Side-chain requirements of a nanobody interface with the sulfur carrier protein TusA

An aspartate on a β-strand of the sulfur carrier protein TusA is the most distinctive residue of the site examined here, placing a charge at the end of a run of alanine, isoleucine and leucine. The binder is a nanobody, and each candidate is compared with the baseline, the best design up to that point. All structures are computational predictions, and all outcomes are calculated from the modelled interface rather than measured.

Target sequence: MTDFTPDAILDATGLNCPEPVMMLHQHVRNLAAGGLLKVIATDPSTRRDIPKFCNFLGHELLQQQEDAGTFLYWIRKKAD

Starting nanobody: QVQLQESGGGLVQAGGSLRLSCTTSGFSISGYSLSWFRQAPGEEREFVGAISARGGSTDYADSVKGRFTISRDNAKNTFYLQMNSLKTEDTAVYYCAAMSDLRIINRRAEYYKYWGQGTQVTVSS

Modelled complex:
């Protein structure tokens, strides 16, 4: 159960690797520091790729969920 | 010239339903994310819900989840807000807003460039 109210939602549905992470990179750049982004994806490779993105850049992956071919990620942009 | 125009507001009894329309000109709605905001007297403008241009993802404020539904009709260049089970606290001026992005929905009003003039919804007990 998510209690995280996002500042923005990125609809990455229908996109396949590498596009979801490319879109994520672009949109996280535009968030305020500490901003919360919810990502909705359908490519199963995002289960590996989005956690790697967060870890590499220092962003926090707060929660990750799956529901019938849809993958949800809540990401907080690092404070800086 | 980009324009958004709300319509469909009015007076309705609590428990009733109302459908708002946002008709756009000067752009195709297929390229824009649309959001609905509302503002009660003396209050700040509050996010109601949004729909992305591509993918059709929706997001709603907790206060309206399960009661309000956003949809679009690209052929009419129009977005809708279907409001069911209306409560007196839903009384407000409702605004549609658009931003040029295919895949992002933003809950913060400052990210939206294009706004309608607003339509009054009054819910009586």
């Amino acid at each position: 159960m998510t209690d995280f109210t996002p500042d923005a939602i990125l609809d990455a549905t229908g996109l396949n690797c590498p596009e979801p992470v490319m879109m994520l990179h672009q949109h996280v750049r535009n968030l305020a520091a500490g901003g919360l982004l919810k990502v909705i994806a359908t490519d199963p490779s995002t289960r590996r790729d989005i956690p790697k993105f967060c870890n590499f850049l220092g962003h926090e992956l707060l929660q990750q969920q799956e529901d019938a071919g849809t993958f949800l990620y809540w990401i907080r942009k690092k404070a800086d | 010239q980009v324009q958004l125009q709300e319509s469909g507001g009015g007076l309705v009894q609590a428990g009733g339903s109302l459908r708002l329309s946002c008709t756009t000109s000067g752009f195709s709605i297929s390229g824009y994310s649309l959001s609905w905001f509302r503002q009660a007297p003396g209050e700040e403008r509050e996010f109601v819900g949004a729909i992305s241009a591509r993918g059709g993802s929706t997001d709603y404020a907790d206060s309206v989840k399960g009661r309000f539904t956003i949809s679009r009709d690209n052929a009419k260049n129009t977005f809708y807000l279907q409001m069911n089970s209306l409560k007196t606290e839903d009384t407000a001026v409702y605004y549609c807003a658009a931003m040029s992005d295919l895949r992002i929905i933003n809950r913060r009003a400052e990210y939206y460039k294009y706004w309608g003039q607003g339509t009054q919804v009054t819910v009586s007990s």

Residues are numbered sequentially along each chain, not by an antibody scheme. In the starting design, CDR3 runs alongside the target strand, with binder Arg103, Ile105 and Arg107 forming main-chain hydrogen bonds to target Asp11, Ile9 and Asp7, respectively. From CDR2, Ser52 and Ser57 hydrogen-bond to target Asp11, and Asp59 rests on target Ile9. All mutations are in the nanobody.

(1) Asn106 to Ile replaces a CDR3 residue that only grazes target Asp7 and Ala8. The candidate scores level with the baseline and is not retained. Ile106 rests against target Ala8, and binder Arg108 gains a salt bridge to target Asp7, but these contacts bring no evident net benefit.

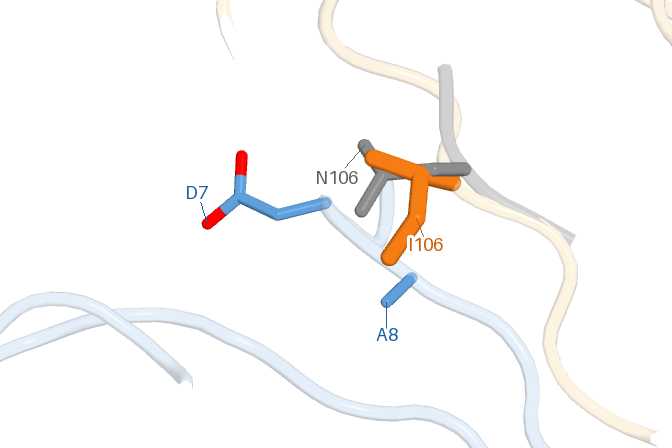
Asn106 to Ile beside target Asp7 and Ala8, with the old side chain in gray, the new one in orange and target residues in blue. The close-ups each come from a single predicted structure, whose polar contacts are dashed; a bond that most other predictions lack is treated as absent in the text.

(2) Ser57 to Val alters a CDR2 residue that lies against target Asp11 and hydrogen-bonds to it. This candidate outperforms the starting design in silico and becomes the baseline. Valine contacts target Ile9, Asp11 and Ile40, and binder Ile105 now also leans on Ile9. Covering these nonpolar strand residues is probably worth more than the lost hydrogen bond.

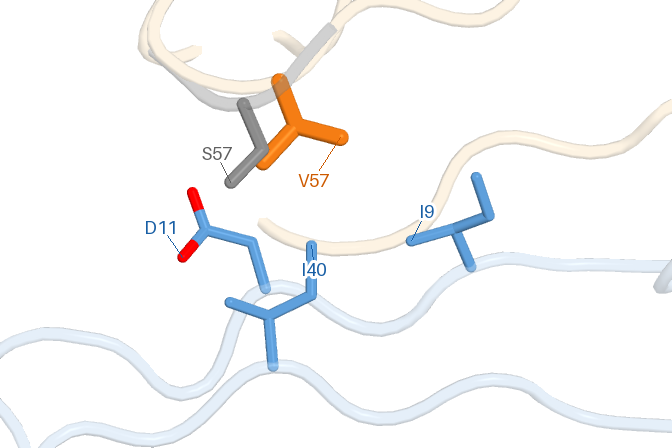
Ser57 to Val, with target Ile9, Asp11 and Ile40.

(3) Ile105 to Trp enlarges the CDR3 residue that both pairs with the backbone of target Ile9 and packs against it. The result is expected to be a weaker binder and is set aside. No reliable pose emerges, though the bulky indole may fit the paired strands less well than a compact, β-branched side chain.

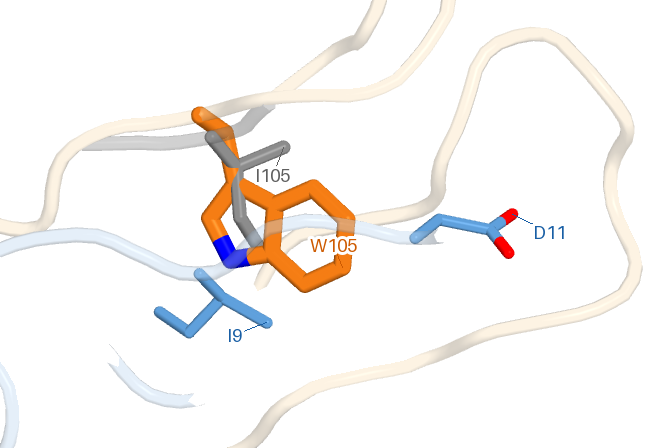
Ile105 to Trp, with target Ile9 and Asp11.

(4) Ile105 to Glu puts a carboxylate at the same contact with target Ile9. The candidate scores far below the baseline, so isoleucine stays. Its binding geometry is uncertain, but a charge beside a nonpolar residue, and near the target's acidic Asp11, would plausibly be costly.

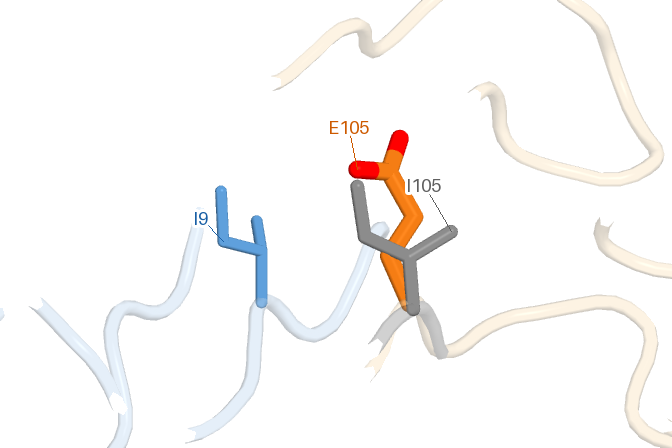
Ile105 to Glu, with target Ile9.

(5) Ile104 to Phe changes the CDR3 residue lying against Ala8 of the target strand and His27 of the neighbouring helix. Predicted binding is essentially unchanged, and the baseline stands. The ring keeps both contacts and reaches target Leu10, while binder Ile105 loses its packing on target Ile9. The space between strand and helix appears to accept a phenyl ring without rewarding it.

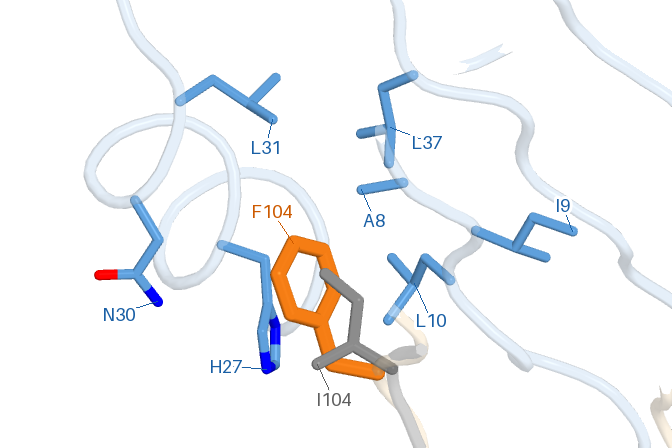
Ile104 to Phe, with target residues including Ala8, Leu10 and His27.

(6) Ser52 to Tyr and Ile104 to Asn are made together. In the baseline, the CDR2 serine only brushes target Asp11, while the isoleucine contacts target Ala8 and His27. The pair underperforms heavily in silico and is dropped. The complex cannot be modelled with confidence. A polar amide in a largely nonpolar space may be responsible, as may crowding by tyrosine.

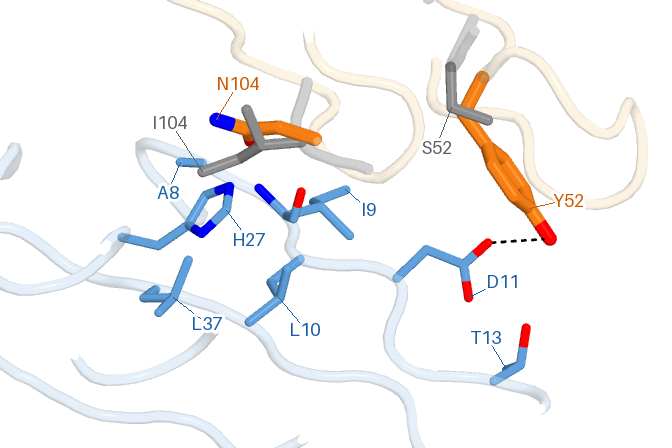
Ser52 to Tyr and Ile104 to Asn, with target residues including Ala8, Asp11 and His27.

(7) Ile105 to Leu and Arg107 to Ser affect residues paired with the target backbone at Ile9 and Asp7, and packed against target Ile9 and Thr5, respectively. Weaker binding is expected, and neither mutation is kept. The pairing survives, and Ser107 adds hydrogen bonds to the main chain of target Pro6 and Asp7, but both packing contacts disappear. The new bonds apparently fail to compensate, although the cost cannot be assigned to either mutation.

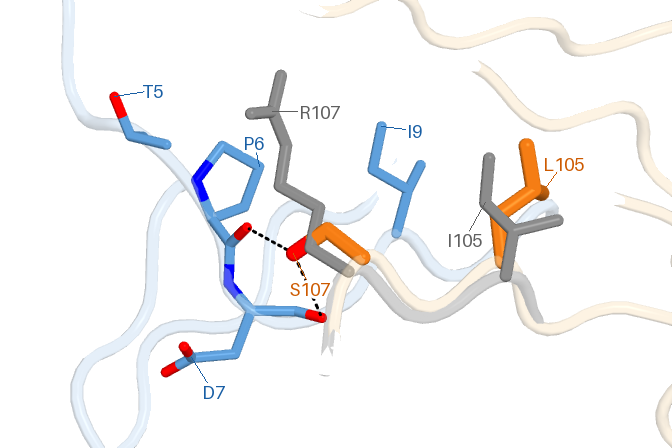
Ile105 to Leu and Arg107 to Ser, with target Thr5, Pro6, Asp7 and Ile9.

(8) Ile104 to Lys introduces a positive charge where isoleucine meets target Ala8 and His27. It scores below the baseline and is not carried forward. With no dependable pose, the reason can only be inferred: partly burying an ammonium group would strip away water without an obvious compensating partner.

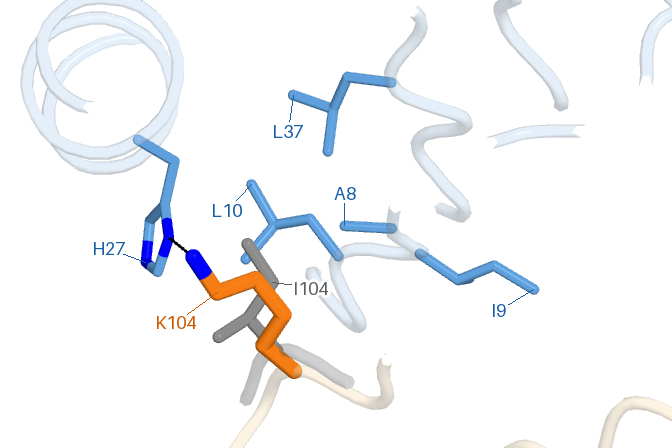
Ile104 to Lys, with target residues including Ala8, Leu10 and His27.

(9) Val57 to Tyr places an aromatic ring where valine touches target Ile9, Asp11 and Ile40. The two designs perform comparably in silico, and valine remains. Tyrosine still covers Ile9 and Ile40 but leaves Asp11, and binder Ile105 no longer packs against Ile9. Coverage of the target isoleucines seems to matter more than the exact shape providing it.

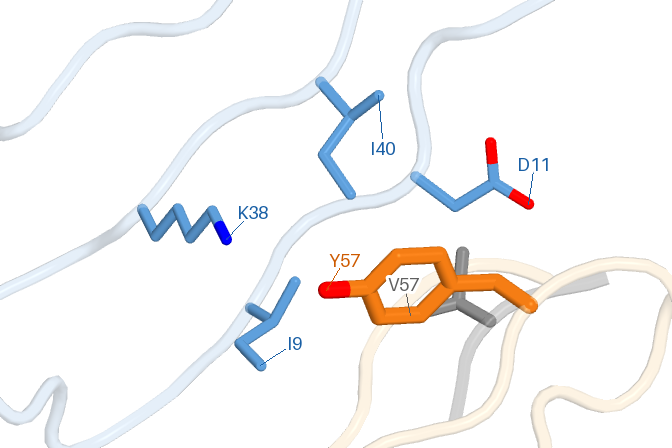
Val57 to Tyr, with target Ile9, Asp11, Lys38 and Ile40.

(10) Asp101 to Ser shortens a CDR3 residue that touches and hydrogen-bonds to target His27. The candidate scores on a par with the baseline, which is retained. Serine makes no persistent target contact, and binder Ile104 loses touch with target Ala8, suggesting that the bond to His27 contributes little overall.

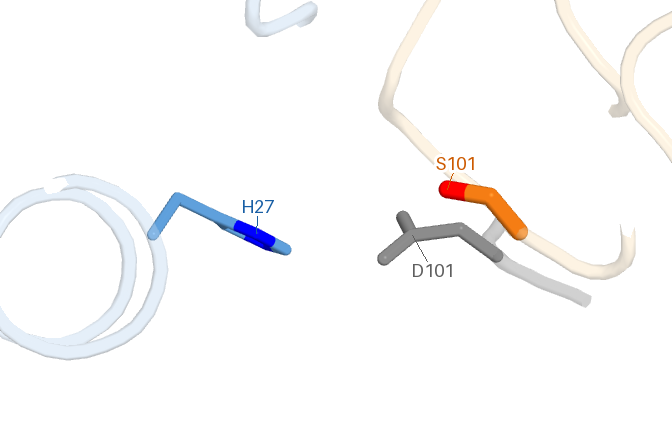
Asp101 to Ser, with target His27.

(11) Ile104 to Val and Ile105 to Thr trim adjacent residues, the first contacting target Ala8 and His27, the second target Ile9. Binding is predicted to be about the same, and both isoleucines stay. Val104 meets target Leu10 and His27, while Thr105 keeps only the main-chain bond to Ile9. Both replacements are β-branched, which may preserve the extended conformation needed for strand pairing.

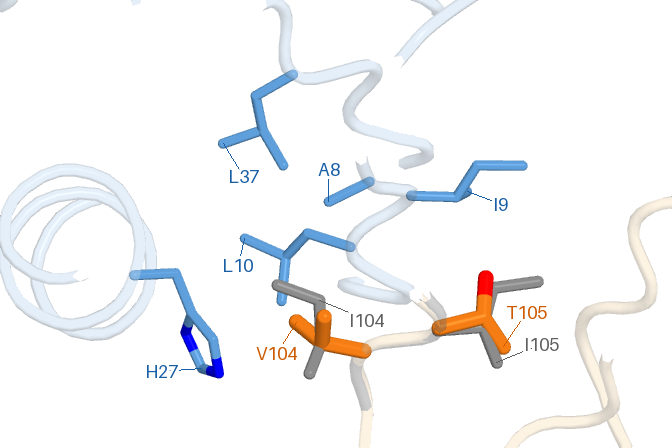
Ile104 to Val and Ile105 to Thr, with target residues including Ile9, Leu10 and His27.

(12) Arg103 to Lys accompanies Ile105 to Val. The arginine hydrogen-bonds to the backbone of target Asp11 and Thr13 and lies against Asp11, Leu15 and Met23, while the isoleucine sits on target Ile9. This combination underperforms in silico and is discarded. Its pose is unresolved. Lysine's inability to reproduce the guanidinium hydrogen bonds is a plausible cause, but neither mutation is tested alone.

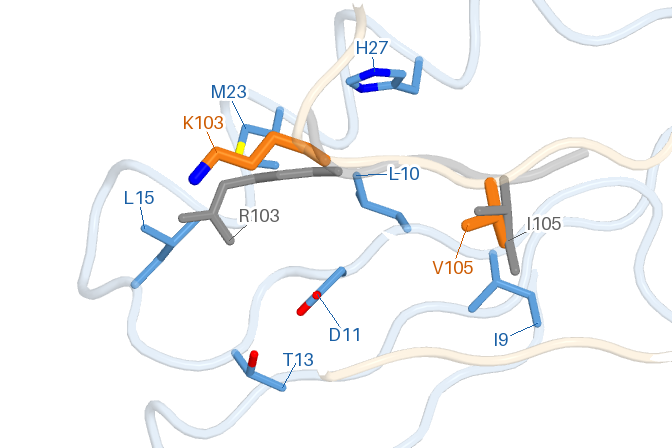
Arg103 to Lys and Ile105 to Val, with target residues including Ile9, Asp11, Thr13, Leu15 and Met23.

(13) Asp59 to Val and Ile105 to Tyr alter a CDR2 and a CDR3 residue that both rest on target Ile9. The candidate is expected to be a weaker binder, leaving the baseline unchanged. No trustworthy contacts can be read from the model. The result echoes that of tryptophan at position 105, although the loss of Asp59 may also contribute.

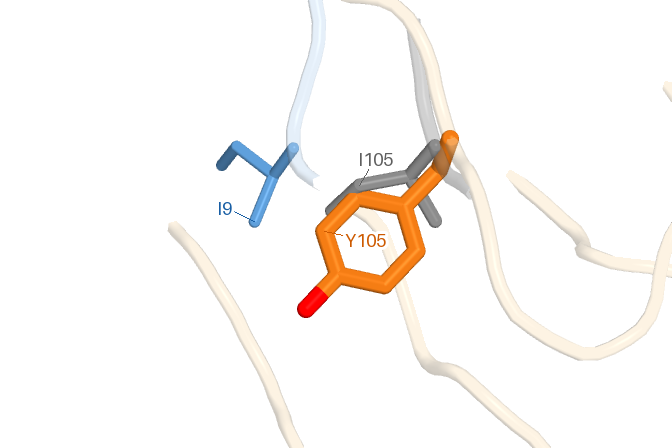
Ile105 to Tyr, with target Ile9.

(14) Asn106 to Tyr changes the residue that makes only glancing contact with target Asp7 and Ala8. It scores far above the baseline and is carried forward alongside Val57. Tyrosine packs against Ala8, but so does isoleucine in the first candidate, so that contact alone does not explain the gain. The broader ring may cover more of the surface between strand and helix.

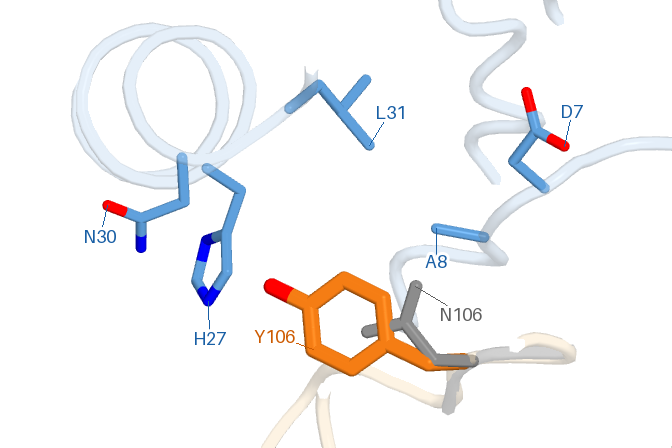
Asn106 to Tyr, with target Asp7, Ala8, His27, Asn30 and Leu31.

(15) Gly56 to Thr in CDR2 and Arg108 to Gly in CDR3 replace residues that scarcely reach target Asp11 and Asp7, respectively. The candidate is expected to be a stronger binder, and both mutations enter the baseline. Thr56 hydrogen-bonds to Asp11, while Gly108 remains marginal. Binder Tyr106 now also meets target Leu31, and binder Arg107 bonds to the backbone of target Pro6. The new hydroxyl and a more flexible CDR3 could each help, and their effects cannot be separated.

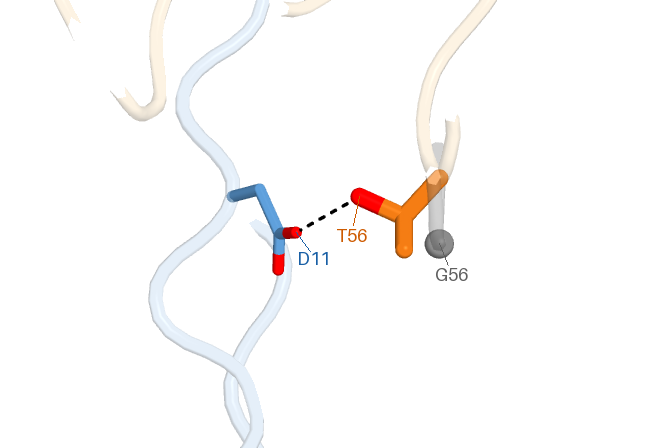
Gly56 to Thr, with target Asp11.

(16) Asp101 to Asn and Ile104 to Trp modify the hydrogen-bond partner of target His27 and the residue now nestled against target Ala8, Leu10 and His27. The pair underperforms by a wide margin in silico and is not adopted. Tryptophan additionally reaches target Ile9, Leu24 and Leu37, and binder Ser52 and Arg54 gain hydrogen bonds to target Asp11 and Thr13, respectively. However, Asn101 hardly engages His27, and binder Tyr111 loses its hold on target Leu31 and Ala32. Since serine is tolerated at position 101, an oversized indole shifting the loop is the likelier cause, though it is not isolated.

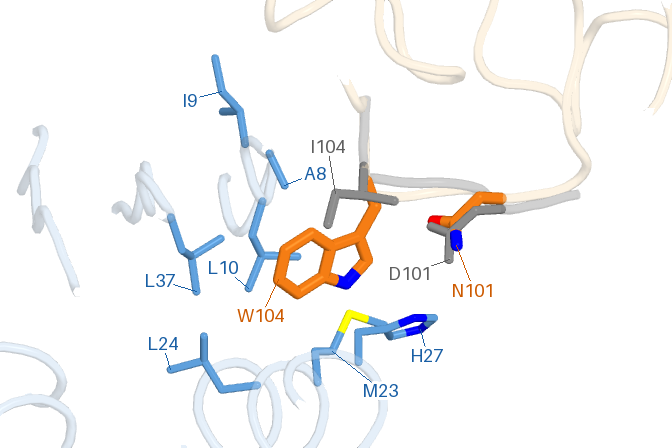
Asp101 to Asn and Ile104 to Trp, with target residues including Leu10, Leu24, His27 and Leu37.

The best design overall is candidate 15, which carries Gly56 to Thr, Ser57 to Val, Asn106 to Tyr and Arg108 to Gly. It scores far above the starting design, and its interface is predicted with confidence.

Final nanobody: QVQLQESGGGLVQAGGSLRLSCTTSGFSISGYSLSWFRQAPGEEREFVGAISARGTVTDYADSVKGRFTISRDNAKNTFYLQMNSLKTEDTAVYYCAAMSDLRIIYRGAEYYKYWGQGTQVTVSS

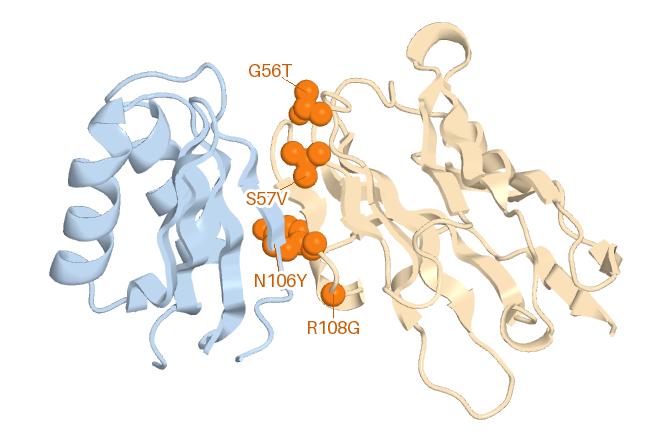
The final complex, with the target in pale blue, the nanobody in pale orange and side chains that differ from the start as orange spheres.

Against TusA, the predictions favor a CDR3 that pairs its backbone with target Asp7, Ile9 and Asp11 through binder positions 107, 105 and 103. Along this segment they favor arginine at 103, a moderately sized hydrophobic residue at 104, a compact β-branched residue at 105 and, most clearly, tyrosine at 106, against target Ala8 and Leu31. Binder Arg107 and Tyr111 extend the interface to target Thr5 and Ala32, whereas the hydrogen bond from binder Asp101 appears dispensable.

In CDR2, the models favor valine or tyrosine at 57 to cover target Ile9. The best design also surrounds target Asp11 with a hydrogen bond from Thr56 and salt bridges from Arg54 and CDR3's Arg103. The predictions disfavor lysine at 104 and glutamate or tryptophan at 105. Evidence from paired mutations alone also argues against asparagine or tryptophan at 104, tyrosine at 105, and replacing Arg103 or Arg107. Added contacts do not by themselves improve predicted binding, particularly when others are lost to make room.